The target is a conserved protein from Sulfolobus acidocaldarius, or possibly one domain of it: MRLFKLEKKQNQLEIINNTPKKVLLRRVALSYEVTTFGYEMERVPKLITEEVSLEKEVEPEKSIRIPLKLDTLKRVSIVYRAEDSDITLREDIDL

The starting binder is a nanobody: QVQLVESGGGLVQAGGSLRLSCAASGFTVSISSMYWYRQAPGKEREWVAAILRKGGKTRYADSVKGRFTISRDNAKNTVYLQMNSLKPEDTAVYYCNVWKIYRDARLKFYWGQGTQVTVSA

Predicted complex (target, then binder):
Amino acid sequence: MRLFKLEKKQNQLEIINNTPKKVLLRRVALSYEVTTFGYEMERVPKLITEEVSLEKEVEPEKSIRIPLKLDTLKRVSIVYRAEDSDITLREDIDL
Amino acid sequence: QVQLVESGGGLVQAGGSLRLSCAASGFTVSISSMYWYRQAPGKEREWVAAILRKGGKTRYADSVKGRFTISRDNAKNTVYLQMNSLKPEDTAVYYCNVWKIYRDARLKFYWGQGTQVTVSA
Repeated sequence: MRLFKLEKKQNQLEIINNTPKKVLLRRVALSYEVTTFGYEMERVPKLITEEVSLEKEVEPEKSIRIPLKLDTLKRVSIVYRAEDSDITLREDIDL
Repeated sequence: QVQLVESGGGLVQAGGSLRLSCAASGFTVSISSMYWYRQAPGKEREWVAAILRKGGKTRYADSVKGRFTISRDNAKNTVYLQMNSLKPEDTAVYYCNVWKIYRDARLKFYWGQGTQVTVSA
């Protein structure tokens, strides 16, 4: 069961709180796949990661939107804290 | 061992009521946040209601607000879901759930086996 649902629209990522808890989204790491070329001109995929500081509270069933730099998003890591805990958690989502 | 056992499901006509029970063992309900989820055929499991450990604050998914009430009986270590004004779209398997967050930042979910609720037109 996914704690956060992700939707891509118009170069934005919507992160939906799919939990019954209010969460503090502290930051996200967005990993994009880009194509590079090796020494023999072979295609070599690589990941480029952007960190986005948020510090935003999101109620159950509500969301935030953040801009995407590329349309090749492959992975999102969400760092958050749930309202009834003092422990920071991380949710990793592969697309 | 953490164990959750749901009961109280059944077949009911639209507009009717049911009360679900979740008997818990291996942990104390009164100091835990407890949840009801449901899963309709072909759909993802979705949360329905919550009762938080601190202050007993309750929350409900928009689709059930005003119709469903979560509660707990600490002496029986049991959580309830009172479902009123039932609609065919409430048909699902209902699951009781608890979250365990460990100090090393691990999160573990515990689920019951579920109880079927079927609402006929």

The site combines the target's Met1 and Leu3, a loop at Thr19 to Lys21, the segment Glu59 to Glu61, and an acidic loop from Glu83 to Asp86 that leads into hydrophobic Ile87 and Leu89. Numbering runs sequentially along each chain and follows no antibody scheme. All structures and outcomes here are computed, and none is measured in an assay.

The first variant, R53N with R103S, ranks lower than the start, which remains the running best. In the start, CDR2 residue Arg53 hydrogen bonds to the backbone of target Asp84, while Arg103 in CDR3 only grazes target Ile87. The variant has no reliable pose, so its contacts are unknown.

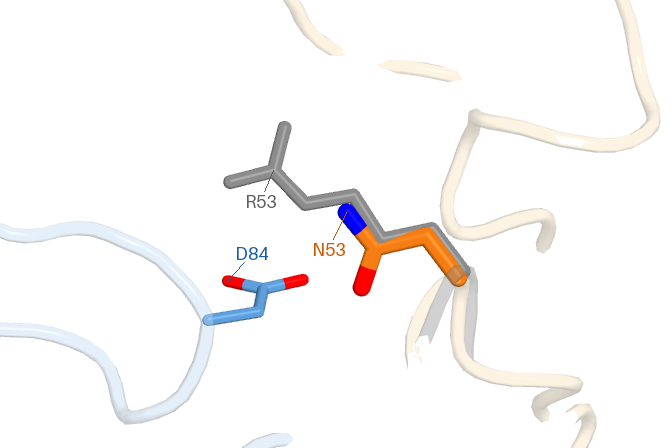
R53N is overlaid on the earlier pose near target Asp84, with the old side chain gray, the new one orange and the target blue. Each close-up shows one of several predicted models, with close polar atoms joined by dashes; a bond that most other predictions lack is treated as absent in the text.

W99Y with L107V ranks far lower. In CDR3, Trp99 lies against target Leu3, Thr19 and Lys21, and Leu107 meets target Leu89. Both replacements are smaller and may leave nonpolar surface uncovered, though the variant cannot be placed with confidence.

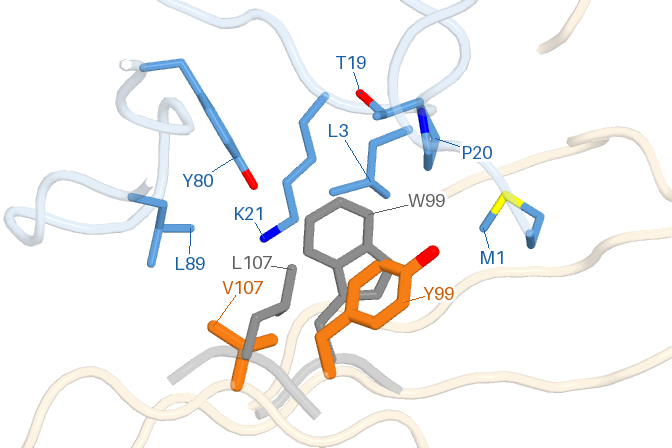
W99Y and L107V are laid onto the earlier pose beside target Leu3, Thr19, Lys21 and Leu89.

L52V alone is predicted to impair binding greatly. Leu52 in CDR2 only brushes target Glu83 and Asp84, which does not explain so large a loss, and no dependable pose emerges. The shorter, beta-branched valine may fit the loop poorly.

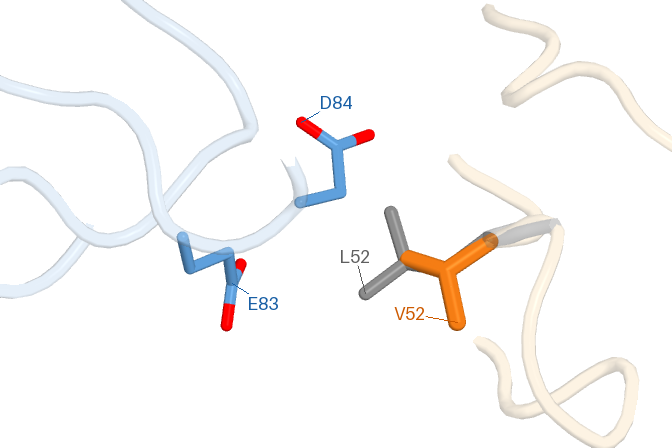
L52V is overlaid on the earlier pose next to target Glu83 and Asp84.

Together, I101V, L107F and F109L rank far lower. In CDR3, Ile101 covers target Ile87 and Leu89, Leu107 shares Leu89, and Phe109 rests on target Met1 and Leu3. All three positions stay hydrophobic, suggesting that shape also matters, but the new arrangement is uncertain and no single change can be blamed.

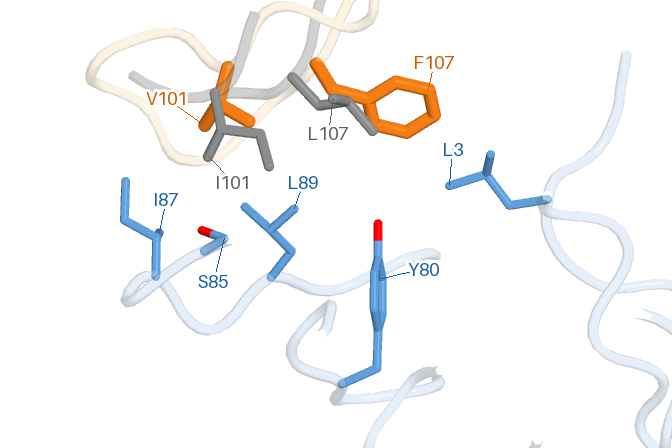
L107F and I101V are shown with target Leu3, Tyr80, Ile87 and Leu89.

R103P ranks lower. Proline gives up the arginine's faint contact with target Ile87, while binder Ala50, Leu52 and Trp99 gain packing against target Pro20, Glu83 and Met1, respectively. These contacts do not explain the drop. One possibility is that proline restricts the CDR3 backbone unfavorably.

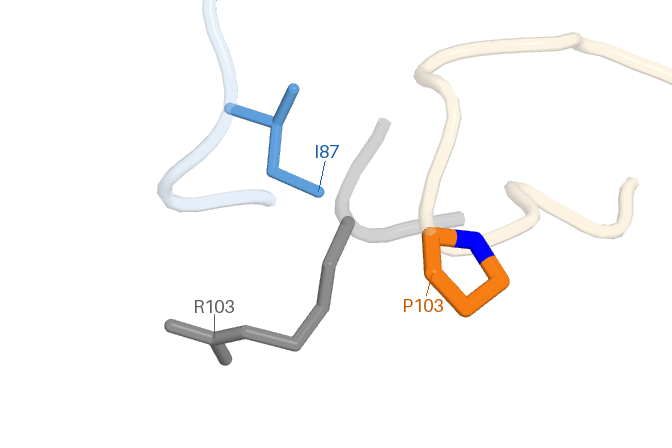
R103P is shown near target Ile87.

The combination of Y35W, I101Y and F109Y is predicted to impair binding severely. Tyr35 in CDR1 sits against target Pro20 and Lys21 and hydrogen bonds to that lysine, while binder Ile101 and Phe109 cover hydrophobic patches. Added bulk may crowd these sites, but there is no trustworthy pose to confirm it.

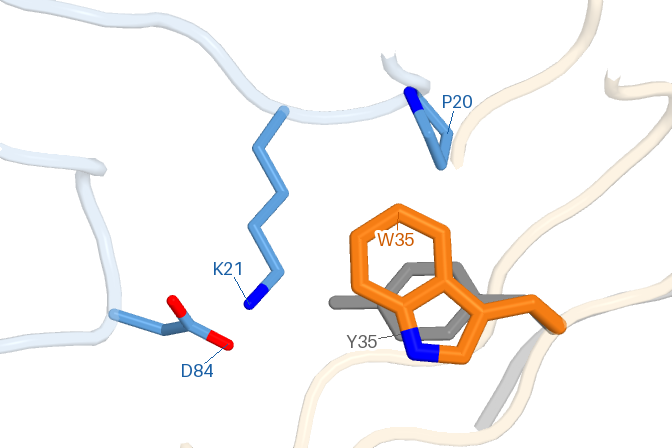
Y35W appears with target Pro20, Lys21 and Asp84.

With W99I and R103E, the design ranks far lower and has no well-defined placement. Isoleucine removes the broad ring that spans target Leu3, Thr19 and Lys21. Glutamate reverses a charge near target Ile87, next to the acidic loop. Either change could contribute.

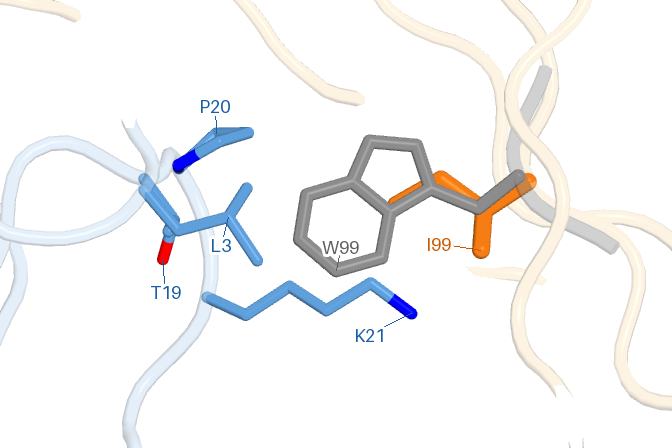
W99I is laid onto the earlier pose among target Leu3, Thr19, Pro20 and Lys21.

R59E with I101K ranks lower. Arg59 in CDR2 forms a salt bridge with target Glu83, hydrogen bonds to the backbone of target Pro20 and leans on target Pro60. The new contacts are unresolved, but glutamate could repel Glu83, and lysine would bring a charge to the target's Ile87 and Leu89.

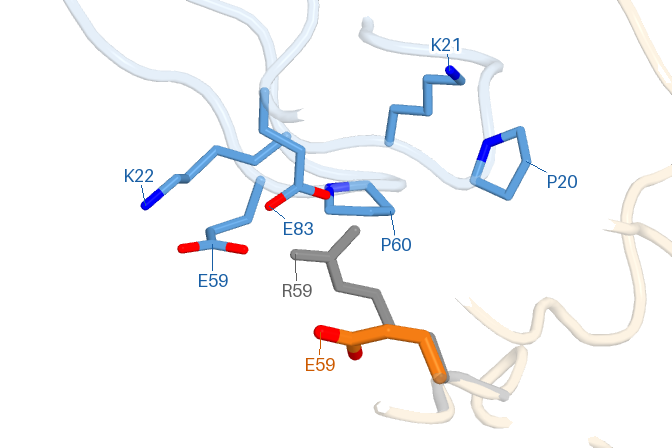
R59E is overlaid on the earlier pose with target Pro20, Glu59, Pro60 and Glu83.

Pairing Y35Q with R59Y is predicted to impair binding sharply, and the pose becomes uncertain. Glutamine removes the ring that lies on target Pro20 and Lys21, and tyrosine cannot replace the salt bridge to target Glu83. The pair may weaken two neighboring anchors at once.

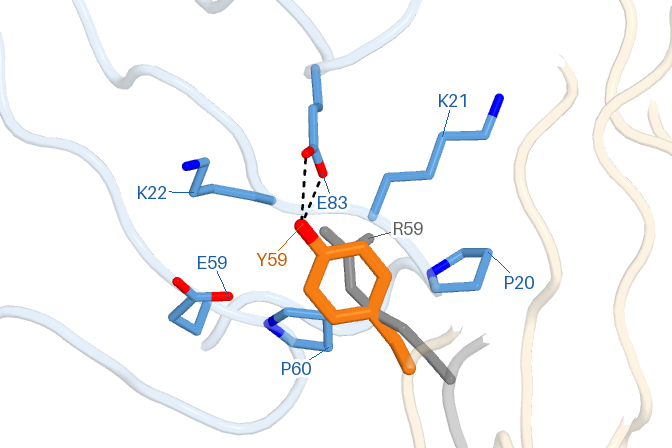
R59Y is shown with target Pro20, Glu59, Pro60 and Glu83.

Y35W with Y102F ranks lower, again without a reliable pose. Tryptophan enlarges the ring facing target Pro20 and lacks the tyrosine hydroxyl available to target Lys21. Binder Tyr102 in CDR3 only skims target Ile87, so position 35 is the likelier cause, though it is not isolated.

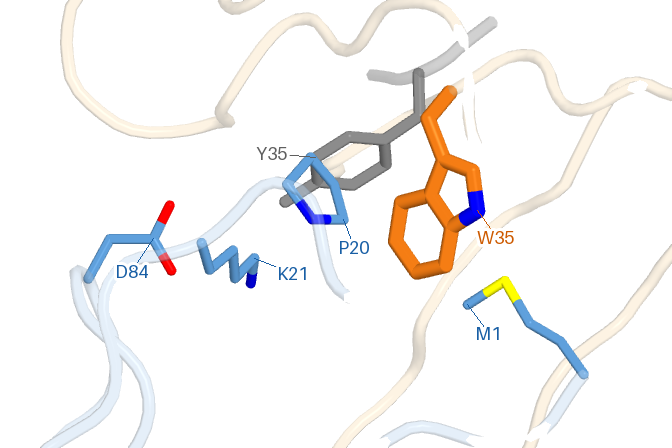
Y35W is drawn beside target Met1, Pro20, Lys21 and Asp84.

L52N ranks far lower and cannot be placed reliably. Asparagine is close to leucine in size but polar. As with valine, the marginal contacts with target Glu83 and Asp84 do not account for the loss. The two results suggest that both the shape and the nonpolar character of leucine matter.

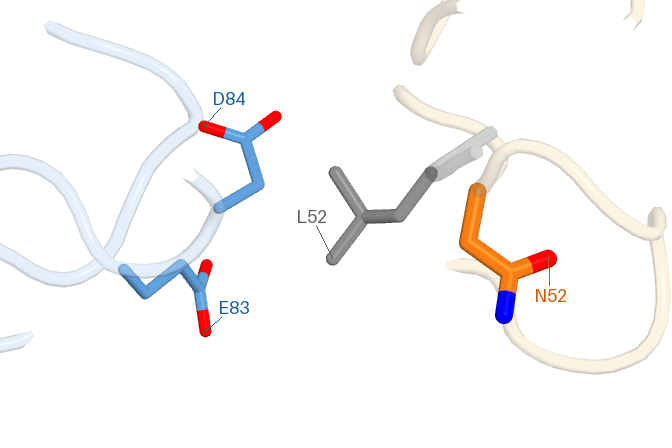
L52N is laid onto the earlier pose near target Glu83 and Asp84.

Y35H ranks higher and becomes the running best. Histidine keeps the packing on target Pro20 and Lys21 but loses the hydrogen bond. Binder Ala50 now meets target Pro20, and binder Leu52 meets target Glu83. Binder Arg59 trades its hydrogen bond to the Pro20 backbone for a salt bridge with target Glu59. The smaller ring may let CDR2 settle closer.

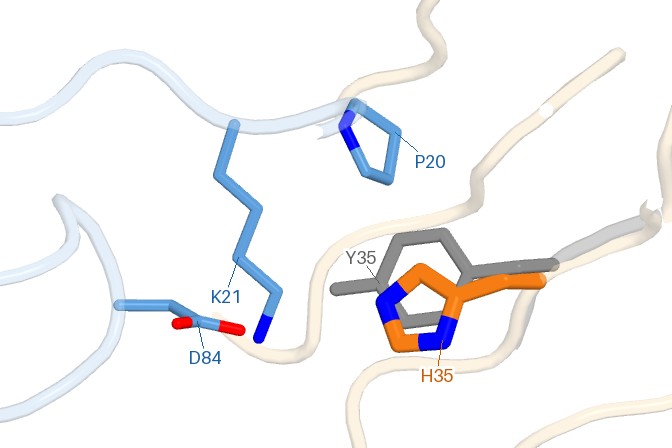
Y35H is shown with target Pro20, Lys21 and Asp84.

On this background, H35E with F109V ranks far lower. Two rings disappear, one from target Pro20 and Lys21 and the other from target Met1 and Leu3. Glutamate might in principle pair with Lys21, but no dependable pose supports that, and lost packing is a plausible cost.

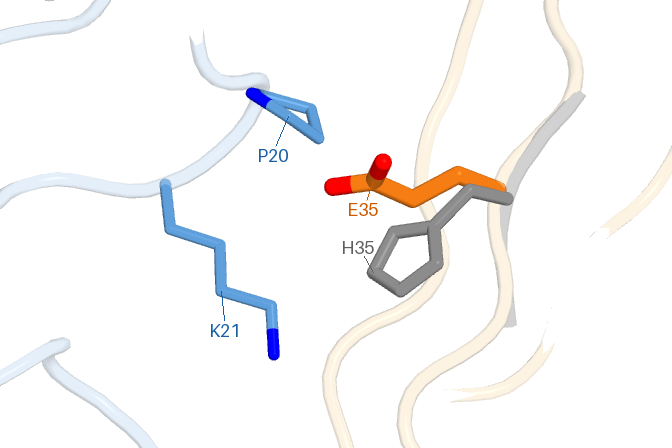
H35E is overlaid on the earlier pose beside target Pro20 and Lys21.

R59Y with W99F is predicted to impair binding greatly. In the running best, Arg59 bridges to target Glu59 and Glu83, and Trp99 spans target Met1, Leu3, Thr19 and Lys21. The variant's placement is unclear, but it removes the charge from one anchor and shrinks the other, and either could be costly.

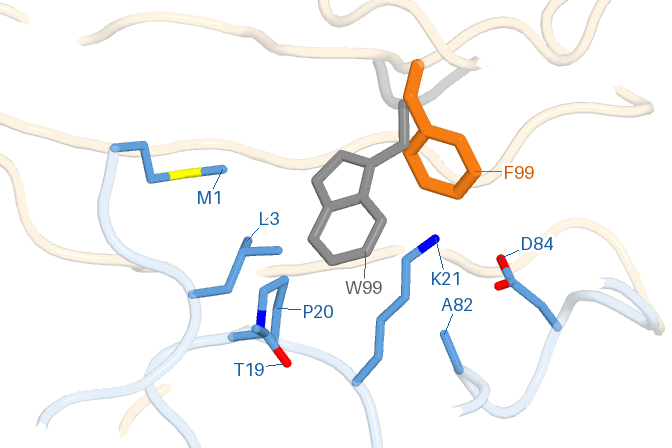
W99F is laid onto the earlier pose with target Met1, Leu3, Thr19 and Lys21.

K54R with F109I is predicted to improve binding, and both changes carry forward. Lys54 in CDR2 hardly reaches target Asp86, whereas arginine forms a salt bridge with it and lies against target Asp84. Binder Ile109 keeps only a light touch on target Met1 and Leu3. The contacts point to arginine, whose broad charged group suits an acidic loop, but neither change is tested alone.

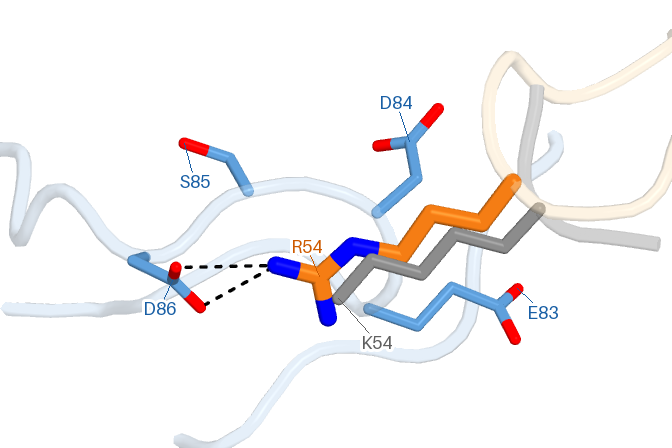
K54R appears with target Glu83, Asp84, Ser85 and Asp86.

H35Y with T58I ranks higher, giving a new running best. The restored tyrosine keeps the packing on target Pro20 and Lys21 and hydrogen bonds to both Lys21 and target Asp84, while binder Ser33 loses a bond to Lys21. Position 58 in CDR2 has no steady target contact before or after. Since histidine ranks above tyrosine on the starting background, either the preference depends on the surrounding residues or Ile58 helps indirectly.

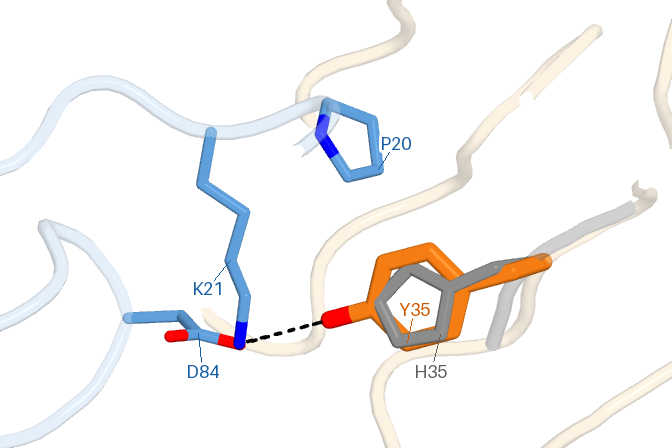
H35Y is shown with target Pro20, Lys21 and Asp84.

I31T leaves the ranking about the same and is not kept. Neither side chain at this CDR1 position makes a lasting contact with the target, which fits the neutral result.

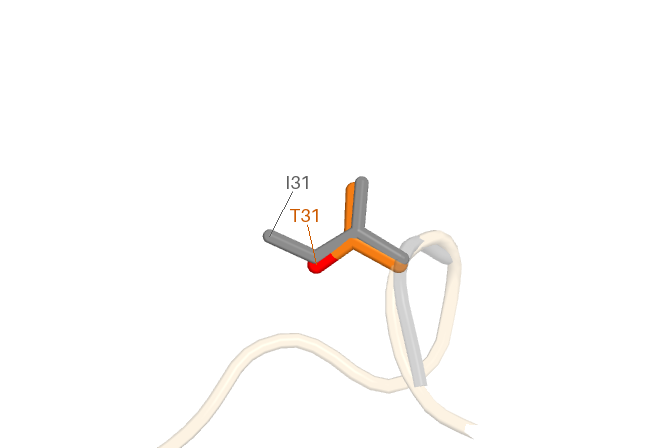
I31T is shown with no target residue close enough to draw.

The variant carrying S32N, K57I and I101V ranks higher, and all three changes join the running best. Position 32 in CDR1 makes no steady contact either way. In CDR2, Ile57 only grazes target Glu83, where lysine forms a salt bridge, and Arg59 loses its bridge to target Glu59. Binder Val101 retains the packing on target Ile87 and Leu89. These contacts do not explain the gain, but they show that valine can serve at 101.

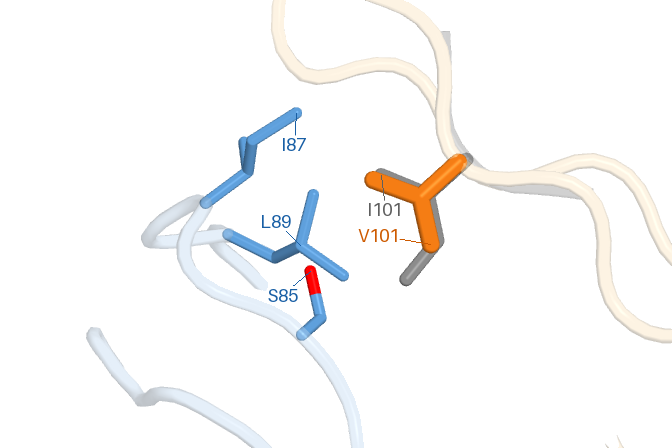
I101V is drawn with target Ser85, Ile87 and Leu89.

Combining L52S, R54N and I109V is predicted to impair binding severely, so the running best stands. Binder Leu52 by now rests on target Lys21 and Glu83. Binder Arg54 contacts target Asp84 and Ser85 and bridges to Asp86, despite the like charge of nearby target Arg81. Binder Ile109 only brushes target Met1 and Leu3. Lost packing at 52 and lost charge at 54 are plausible causes, although the new pose is unresolved.

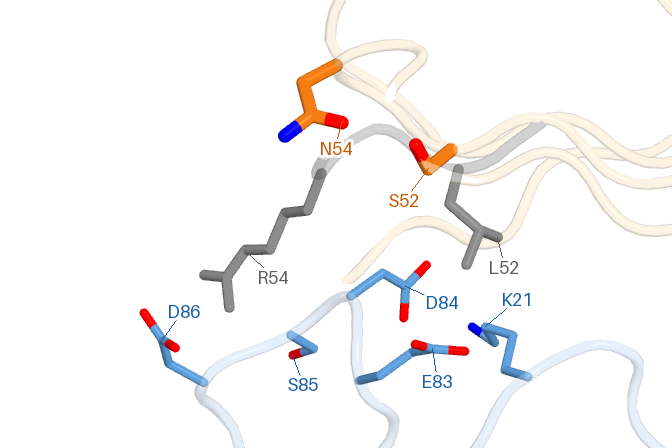
R54N and L52S are overlaid on the earlier pose with target Lys21, Glu83, Asp84 and Asp86.

The best design overall carries S32N, K54R, K57I, T58I, I101V and F109I, ranks far higher than the start, and has a confidently predicted interface: QVQLVESGGGLVQAGGSLRLSCAASGFTVSINSMYWYRQAPGKEREWVAAILRRGGIIRYADSVKGRFTISRDNAKNTVYLQMNSLKPEDTAVYYCNVWKVYRDARLKIYWGQGTQVTVSA

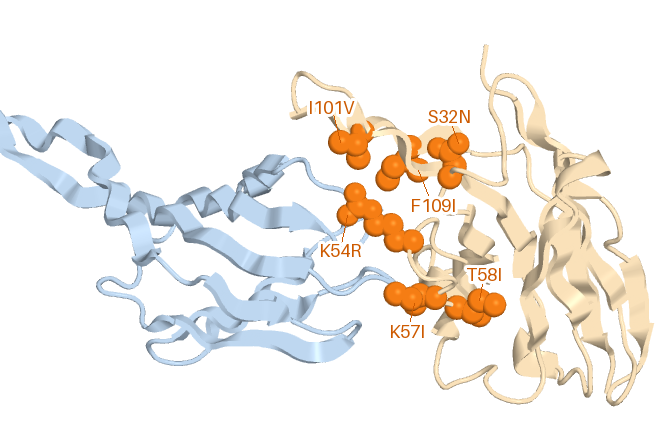
The final complex shows the target in pale blue and the binder in pale orange, with side chains that differ from the start as orange spheres.

The predictions favor a binder that sets aromatic rings against the target's Thr19 to Lys21 loop. Binder Trp99 spans this loop and target Met1 and Leu3, and every variant replacing it ranks far lower, though each also carries another change. Position 35 takes tyrosine or histidine, with tyrosine adding hydrogen bonds to target Lys21 and Asp84. Framework residues, never varied here, extend the modelled interface: Trp47 covers target Thr19, Pro20, Pro60 and Glu61, Tyr37 and Trp111 meet target Met1, and Glu44 pairs with target Arg2.

At the target's acidic loop, the predictions favor well-placed arginines. Binder Arg53 bonds to the Asp84 backbone, Arg54 pairs with Asp86 and Arg59 with Glu83, while binder Ser33 adds a hydrogen bond to Asp84. Not every salt bridge is needed, since the best design does without the one from Lys57. Leucine at binder position 52 has the clearest support from single changes, even where its contacts look marginal. Target Ile87 and Leu89 suit aliphatic partners, with valine or isoleucine at binder position 101 and leucine at 107.

The predictions argue against replacing binder Leu52 or putting proline at 103. With less certainty, because the changes come in groups, they also disfavor shrinking Trp99, removing the positive charge at 53, 54 or 59, placing tryptophan, glutamine or glutamate at 35, and putting a charged or aromatic side chain at 101.